Substitutions in a minibinder against a DUF4440 domain-containing protein

The starting design is a 64-residue minibinder that lays its second and third helices across the strands of a DUF4440 domain-containing protein from Roseobacteraceae.

Target: MRVFALLLALVFPLTAQAQTNDTSNPIIARMAALVDAYNAQDLQAIGAIYHPEAALFAPGEAAILGREAIMQHYADAIAAGATEVQFRTFDIRPSEIMAVEIGETVVQVSGTGVVTRYMHVWEVDGDQILLTRDMYHVLGTQ

Starting design: MSFKEWFEEKAEEAEEAGVSEKKIKFLRELYELISEYISEENSGLFKSFFKFILENDFGFKVKD

The two are predicted to dock like this:
Amino acid sequence: MRVFALLLALVFPLTAQAQTNDTSNPIIARMAALVDAYNAQDLQAIGAIYHPEAALFAPGEAAILGREAIMQHYADAIAAGATEVQFRTFDIRPSEIMAVEIGETVVQVSGTGVVTRYMHVWEVDGDQILLTRDMYHVLGTQ
Amino acid sequence: MSFKEWFEEKAEEAEEAGVSEKKIKFLRELYELISEYISEENSGLFKSFFKFILENDFGFKVKD
């Protein structure tokens, strides 16, 4: 049995927090760690963010199933030149069983900034906060 | 069928099939958080996402 509500109460200590990218929030810290791992092209660190049975939903409708397939998806993106990622978390919604994080990224692909909107479902697994469901879609370029 | 109509139908079917009230509440809260980001162009992606949650996280087989 997971104690999501208790952990998420610790993630949101004050209503007066000014920014959604406040890494004192553990969910935002995990997203920042994913982005840092990506920008370092560290596939093992990327994989460590994900639950072993995670699913990734990229544009097109097939789910990418499992940590290893997701790592390969990231490896393919890096090889295609998608290398400089920035993010901003807009919202975090806790529940008794999961937490949802909504945000956007800008990914540099051959000098073009591709804007995505992402939705992350996080869960606690032992002492770790792991990304179990990851979905994104493209909003456009800049 | 609109995504909203599809979602409501599947949430009701899952509830009738015995998916716990906590899980249905979470599913509906998830929908409310993200519904403003759903369009006709991306509705298939969101449908796949909700279908996966219903089937793999909640044990409810989705029938389209």

In helix 2, binder Phe26, Leu30, Leu33 and Ile34 cover a nonpolar patch including target Met98, Val100, Ile102 and Met119. In helix 3, binder Leu45, Phe46, Phe49 and Phe52 rest on the area around target Phe57 and Met135. Salt bridges join binder Lys22 to target Glu96 and binder Asp57 to target Arg133.

All structures and binding effects here are computed, not measured. Each mutant is compared with the parent sequence, the best design so far. Residues belong to the binder unless marked as the target's.

Mutant 1. Does Phe26→Leu with Phe49→Leu gain or lose affinity relative to the parent sequence? Prediction: It loses a great deal. In the parent, Phe26 lies against target Ser95, Met98 and Val100, and Phe49 against target Phe57, Met119, Arg133 and Met135. The mutant cannot be placed reliably on the target. Leucine probably fills less space than these sites need, though either substitution could be responsible.

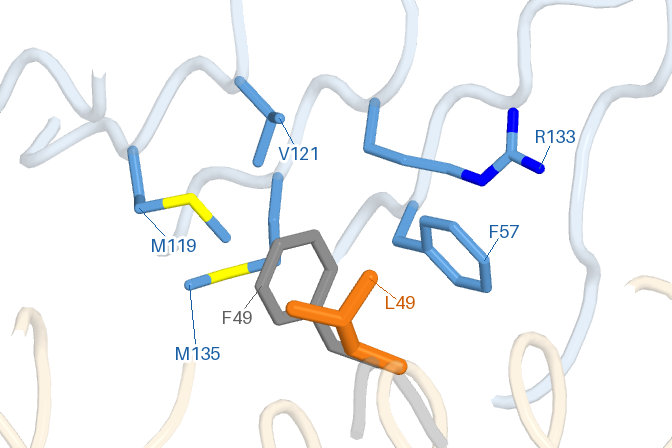
Phe49→Leu, old side chain gray and new orange, with target Phe57, Met119, Arg133 and Met135 in blue. Dashes in these pictures mark polar contacts in a single prediction; the text counts only contacts that most of the models share.

Mutant 2. In terms of binding, is Ile38→Met with Phe46→Asn an improvement or a regression? Prediction: A large improvement. In the loop between the two helices, Ile38 has no lasting contact, whereas the longer, flexible methionine reaches target Arg117, Met119, Met135 and His137. Asn46 trades the ring's packing for a hydrogen bond to target His137. Both changes plausibly help, but their shares cannot be separated. Both are carried forward.

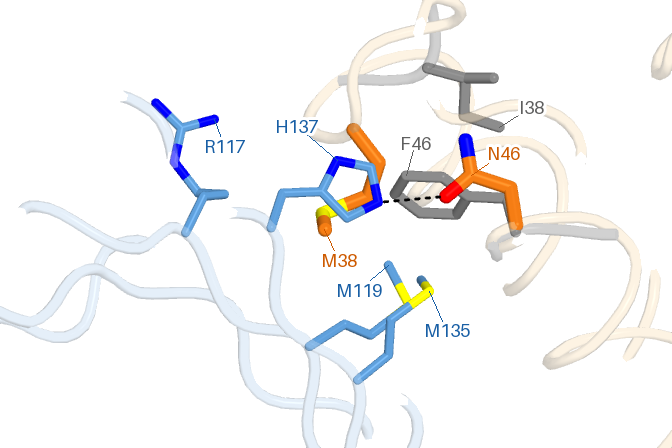
Ile38→Met and Phe46→Asn, with target Arg117, Met119, Met135 and His137.

Mutant 3. Following Asn42→Glu, how does the binder compare with the parent sequence? Prediction: It binds better. This loop residue touches target His137 both before and after, so its own contacts do not explain the gain. Elsewhere, Phe26 picks up target Val121 and Ile34 target Met135, which may reflect a closer fit of helix 2. Glu42 is kept.

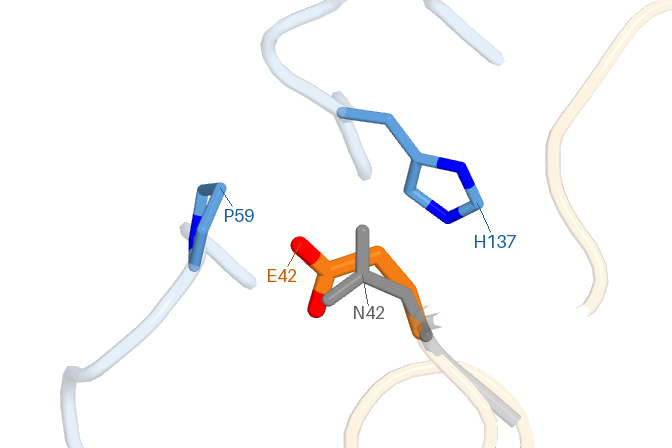
Asn42→Glu, with target Pro59 and His137.

Mutant 4. How should Glu42→Gln with Leu45→Arg rank against the parent sequence? Prediction: Below it. Gln42 lets go of target His137. Arg45 forms hydrogen bonds to that histidine and to the backbone of target Ala58 and Tyr136, but gives up leucine's contact with target Phe57 and Met135. The new polar bonds apparently fail to repay the lost packing, and the parent stays.

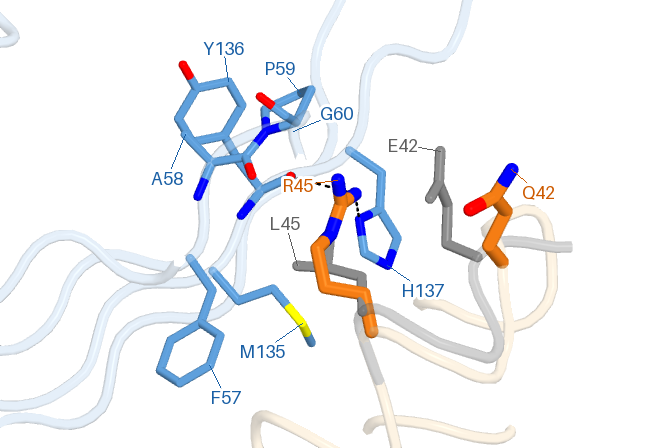
Glu42→Gln and Leu45→Arg, with target Phe57, Ala58, Met135, Tyr136 and His137.

Mutant 5. Could you tell me whether Leu30→Met with Phe52→Leu loses or gains affinity? Prediction: It gains affinity. Met30 keeps leucine's partners, target Val100 and Met119. Leu52 holds target Ala55, Phe57 and Arg133 but no longer reaches target Leu65. Elsewhere, Lys23 gains a salt bridge to target Glu96, and Phe26 adds target Ser95 and Ala99. The helices may settle better, though neither substitution can be credited alone. Both join the parent sequence.

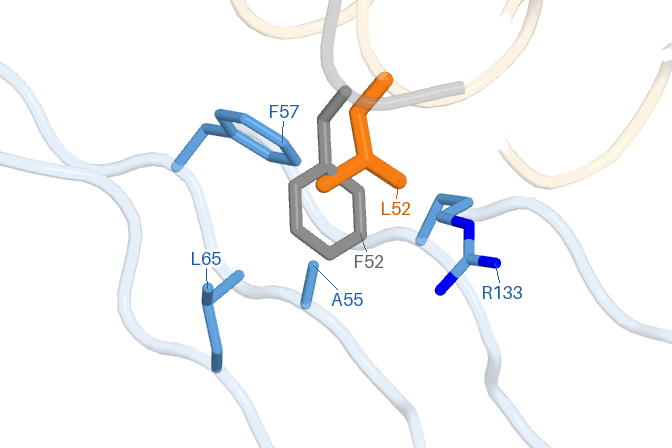
Phe52→Leu, with target Ala55, Phe57, Leu65 and Arg133.

Mutant 6. Is Phe49→Trp with Asp57→Gln an improvement or a regression in binding? Prediction: A large regression. The binder shifts on the target, and Trp49 leaves target Phe57 and Arg133 for target Tyr136 and His137. Neutral Gln57 hydrogen-bonds to target Glu123 but cannot keep the salt bridge with target Arg133. An oversized ring, the missing charge or both may be the cause.

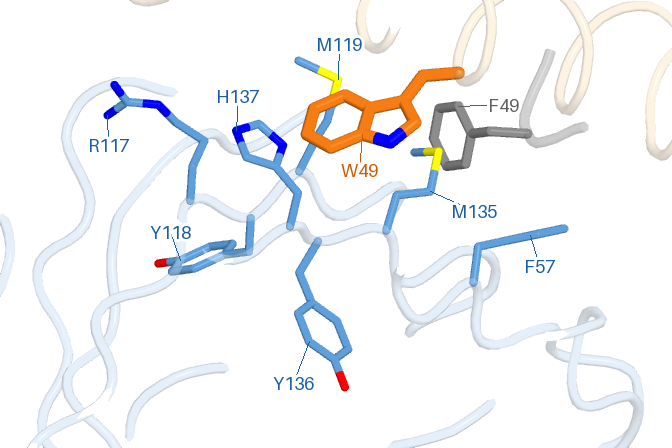
Phe49→Trp, with target Phe57, Met119, Met135, Tyr136 and His137.

Mutant 7. After Lys23→Asn and Ile53→Met, how does binding compare with the parent's? Prediction: It is comparable. Asn23 loses the salt bridge to target Glu96, but neighbouring Lys22 takes it up, which may compensate. Met53, in helix 3, stays on target Arg133 and adds target Val121. With no net gain, the parent stays, as it does after any tie.

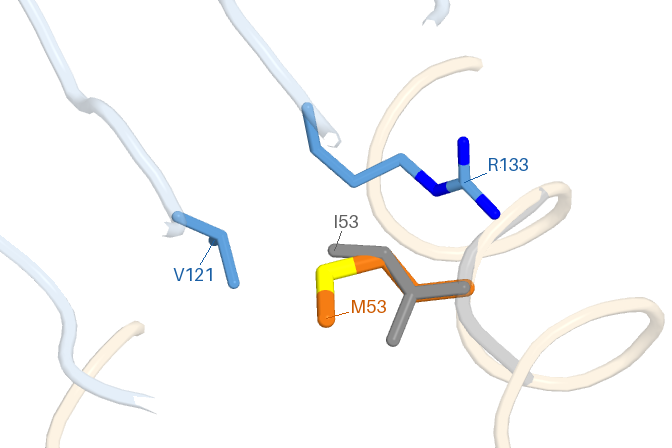
Ile53→Met, with target Val121 and Arg133.

Mutant 8. Where does Ser39→Asn with Asn46→Ser rank against the parent sequence? Prediction: Level with it. Loop position 39 keeps its backbone hydrogen bond to target His137 and now also rests against it. Ser46 still hydrogen-bonds to that histidine and touches target Met135, suggesting that either small polar side chain can serve at 46.

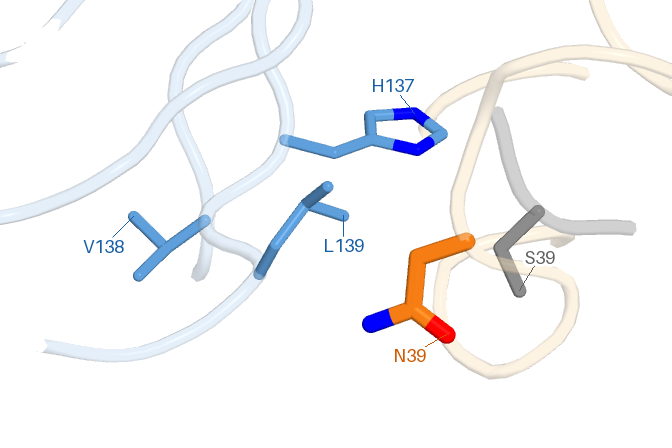
Ser39→Asn, with target His137, Val138 and Leu139.

Mutant 9. Does Ser39→Val with Glu42→Ile lose or gain affinity? Prediction: Neither. Both nonpolar replacements lie against target His137, and the backbone hydrogen bond at 39 survives, since it needs no particular side chain. The loop appears to manage without serine's hydroxyl or glutamate's charge.

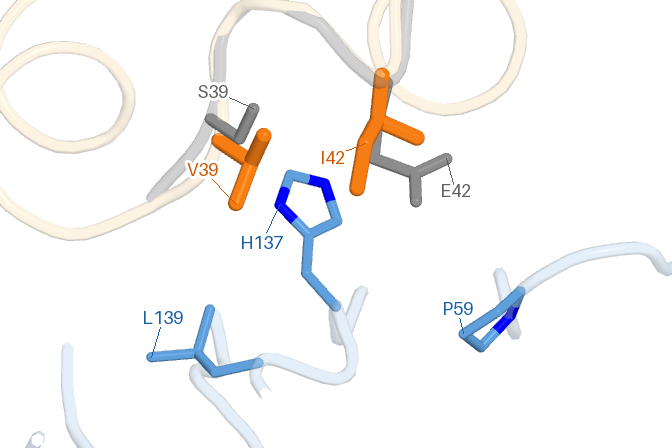
Ser39→Val and Glu42→Ile, with target Pro59, His137 and Leu139.

Mutant 10. For binding, is Glu29→Arg with Met30→Glu an improvement or a regression? Prediction: A regression. In helix 2, Glu29 sits beside target Arg93, so arginine there brings two positive charges together. Glu30 still meets target Val100 and Met119, but presses a carboxylate onto nonpolar side chains. Repulsion and the cost of stripping water from a charge are both plausible causes.

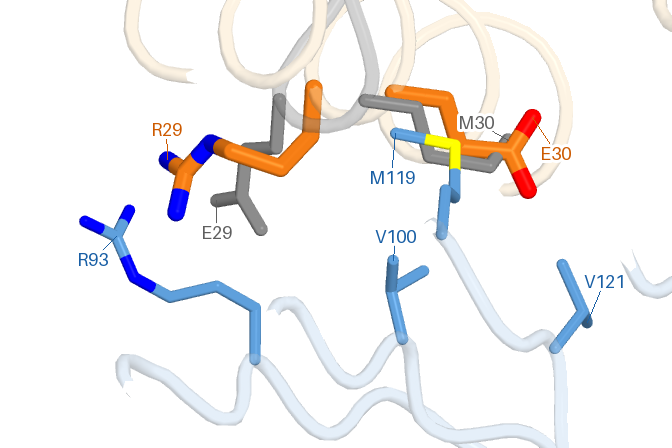
Glu29→Arg and Met30→Glu, with target Arg93, Val100, Met119 and Val121.

Mutant 11. Following Glu42→His, how does the binder compare with the parent sequence? Prediction: It binds comparably. Histidine leans on target His137 just as glutamate does. Together with the isoleucine in mutant 9, this suggests that glutamate's earlier advantage over asparagine does not depend on negative charge.

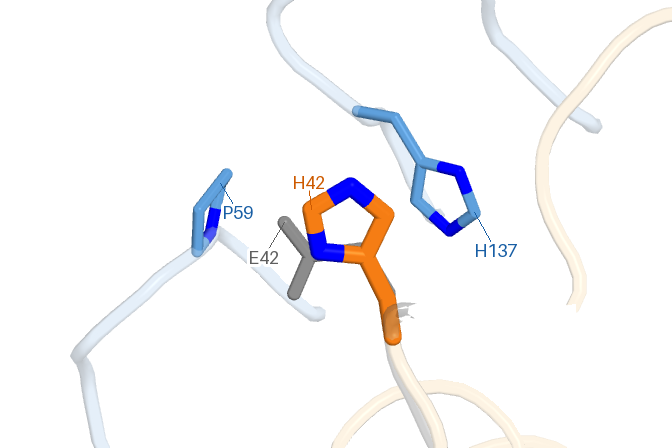
Glu42→His, with target Pro59 and His137.

Mutant 12. How should Met38→Glu be ranked against the parent sequence? Prediction: Below it. Met38 nestles among target Ile102, Arg117, Tyr118, Met135, Tyr136 and His137, while Glu38 finds no stable partner, despite the arginine at that site. This lone substitution shows that position 38 matters, probably because methionine offers both reach and a nonpolar surface.

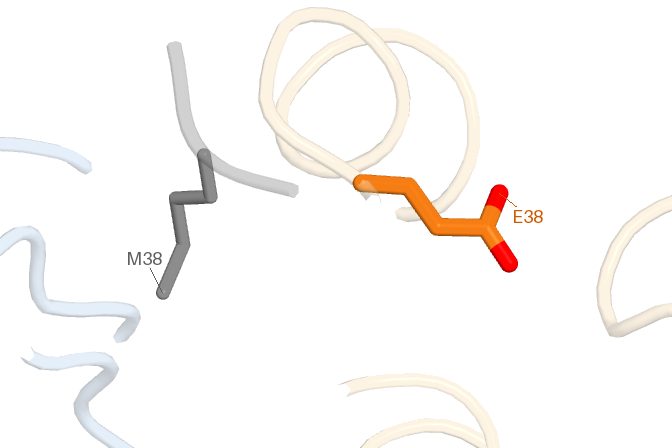
Met38→Glu, with the old binder laid onto the new pose and no target residue near enough to draw.

Mutant 13. Can you say whether Phe26→Tyr with Leu33→Ile gains or loses affinity? Prediction: It loses heavily. Tyr26 keeps target Met98 and Val100 but drops target Ser95 and Ala99. Ile33 retains leucine's partners, target Arg93, Val100, Ile102 and Met119. The contacts hint that the added hydroxyl fits poorly at 26, although isoleucine's different branching could also contribute.

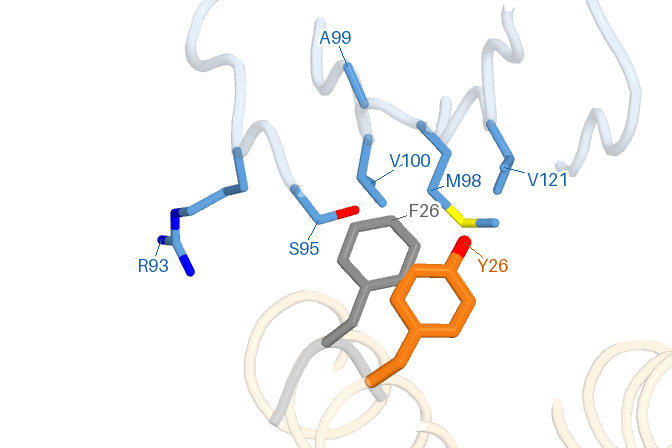
Phe26→Tyr, with target Ser95, Met98, Ala99 and Val100.

Mutant 14. Is Phe26→Gln with Asn46→Gln an improvement or a regression over the parent sequence? Prediction: A large regression. Gln26 hydrogen-bonds to target Ser95 and touches target Met98, but leaves target Ala99 and Val100. Gln46 meets target Met135 and loses the hydrogen bond to target His137. Less nonpolar cover at 26 and extra length at 46 may each carry a cost.

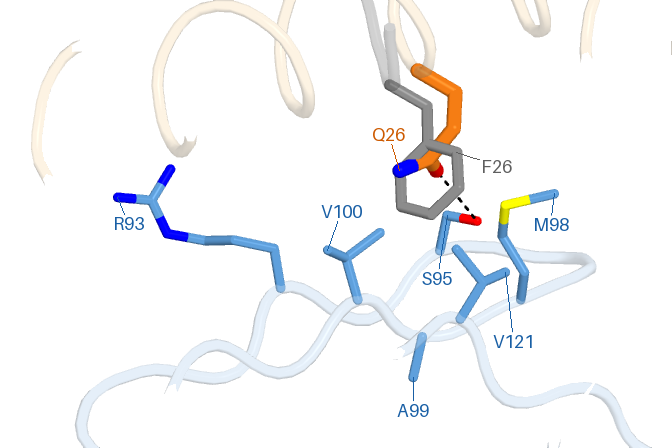
Phe26→Gln, with target Ser95, Met98, Ala99 and Val100.

Mutant 15. After Glu36→Asp, how does binding compare with the parent's? Prediction: It is about the same. Glu36, in helix 2, only grazes target Arg93, and the shorter aspartate makes no persistent contact. There seems to be little to lose here.

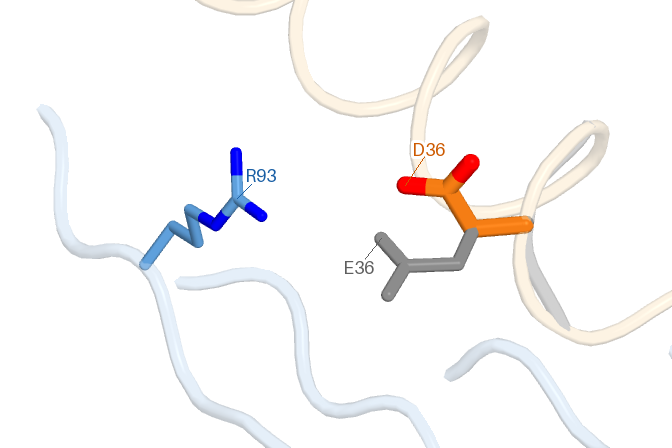
Glu36→Asp, with target Arg93.

Mutant 16. Where should Leu52→Tyr rank against the parent sequence? Prediction: Level with it. Tyrosine keeps target Ala55, Phe57 and Arg133 and reaches target Leu65, as the original phenylalanine does. Elsewhere, Lys23 loses its salt bridge to target Glu96. A ring at 52 appears to be tolerated without adding any net benefit.

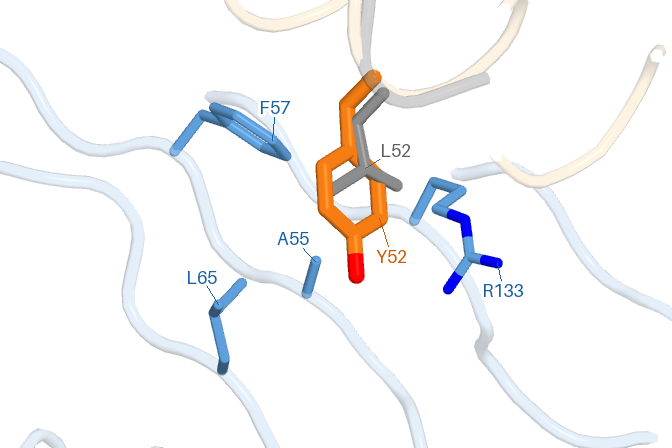
Leu52→Tyr, with target Ala55, Phe57, Leu65 and Arg133.

The best design overall is mutant 5, which carries Leu30→Met, Ile38→Met, Asn42→Glu, Phe46→Asn and Phe52→Leu. It is predicted to bind far better than the starting design, with a confidently modelled interface.

Final design: MSFKEWFEEKAEEAEEAGVSEKKIKFLREMYELISEYMSEEESGLNKSFFKLILENDFGFKVKD

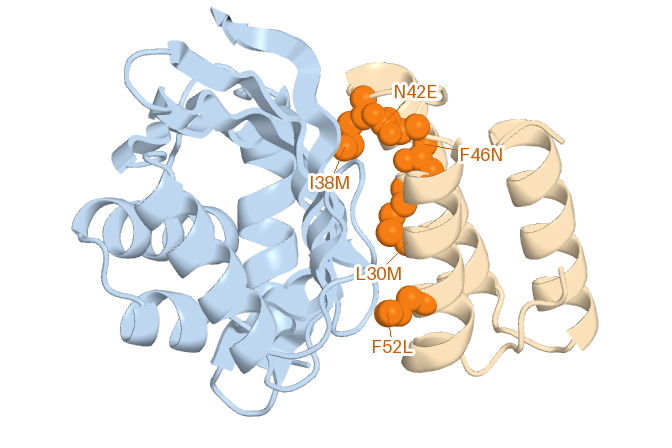
The whole final complex, target pale blue and binder pale orange, with side chains that differ from the start as orange spheres.

For this target, the predictions favor well-fitted nonpolar cover over the strands. Phe26 sits at target Met98 and Val100, Phe49 at target Phe57, Met119 and Met135, and Met30, Leu33, Ile34 and Leu45 extend the patch. From the loop, Met38 reaches toward target Arg117 and His137. A small polar residue at 46 hydrogen-bonds to that histidine, while complementary charges pair Lys22 or Lys23 with target Glu96, Glu32 with target Arg93, and Asp57 with target Arg133. Positions 36, 39, 42 and 52 allow some variety.

The predictions disfavor glutamate at 38. They also argue against replacing Phe26 or Phe49, putting charge at 30 or 45, facing target Arg93 with another arginine, and removing the charge at 57, although each of these cautions rests on paired substitutions.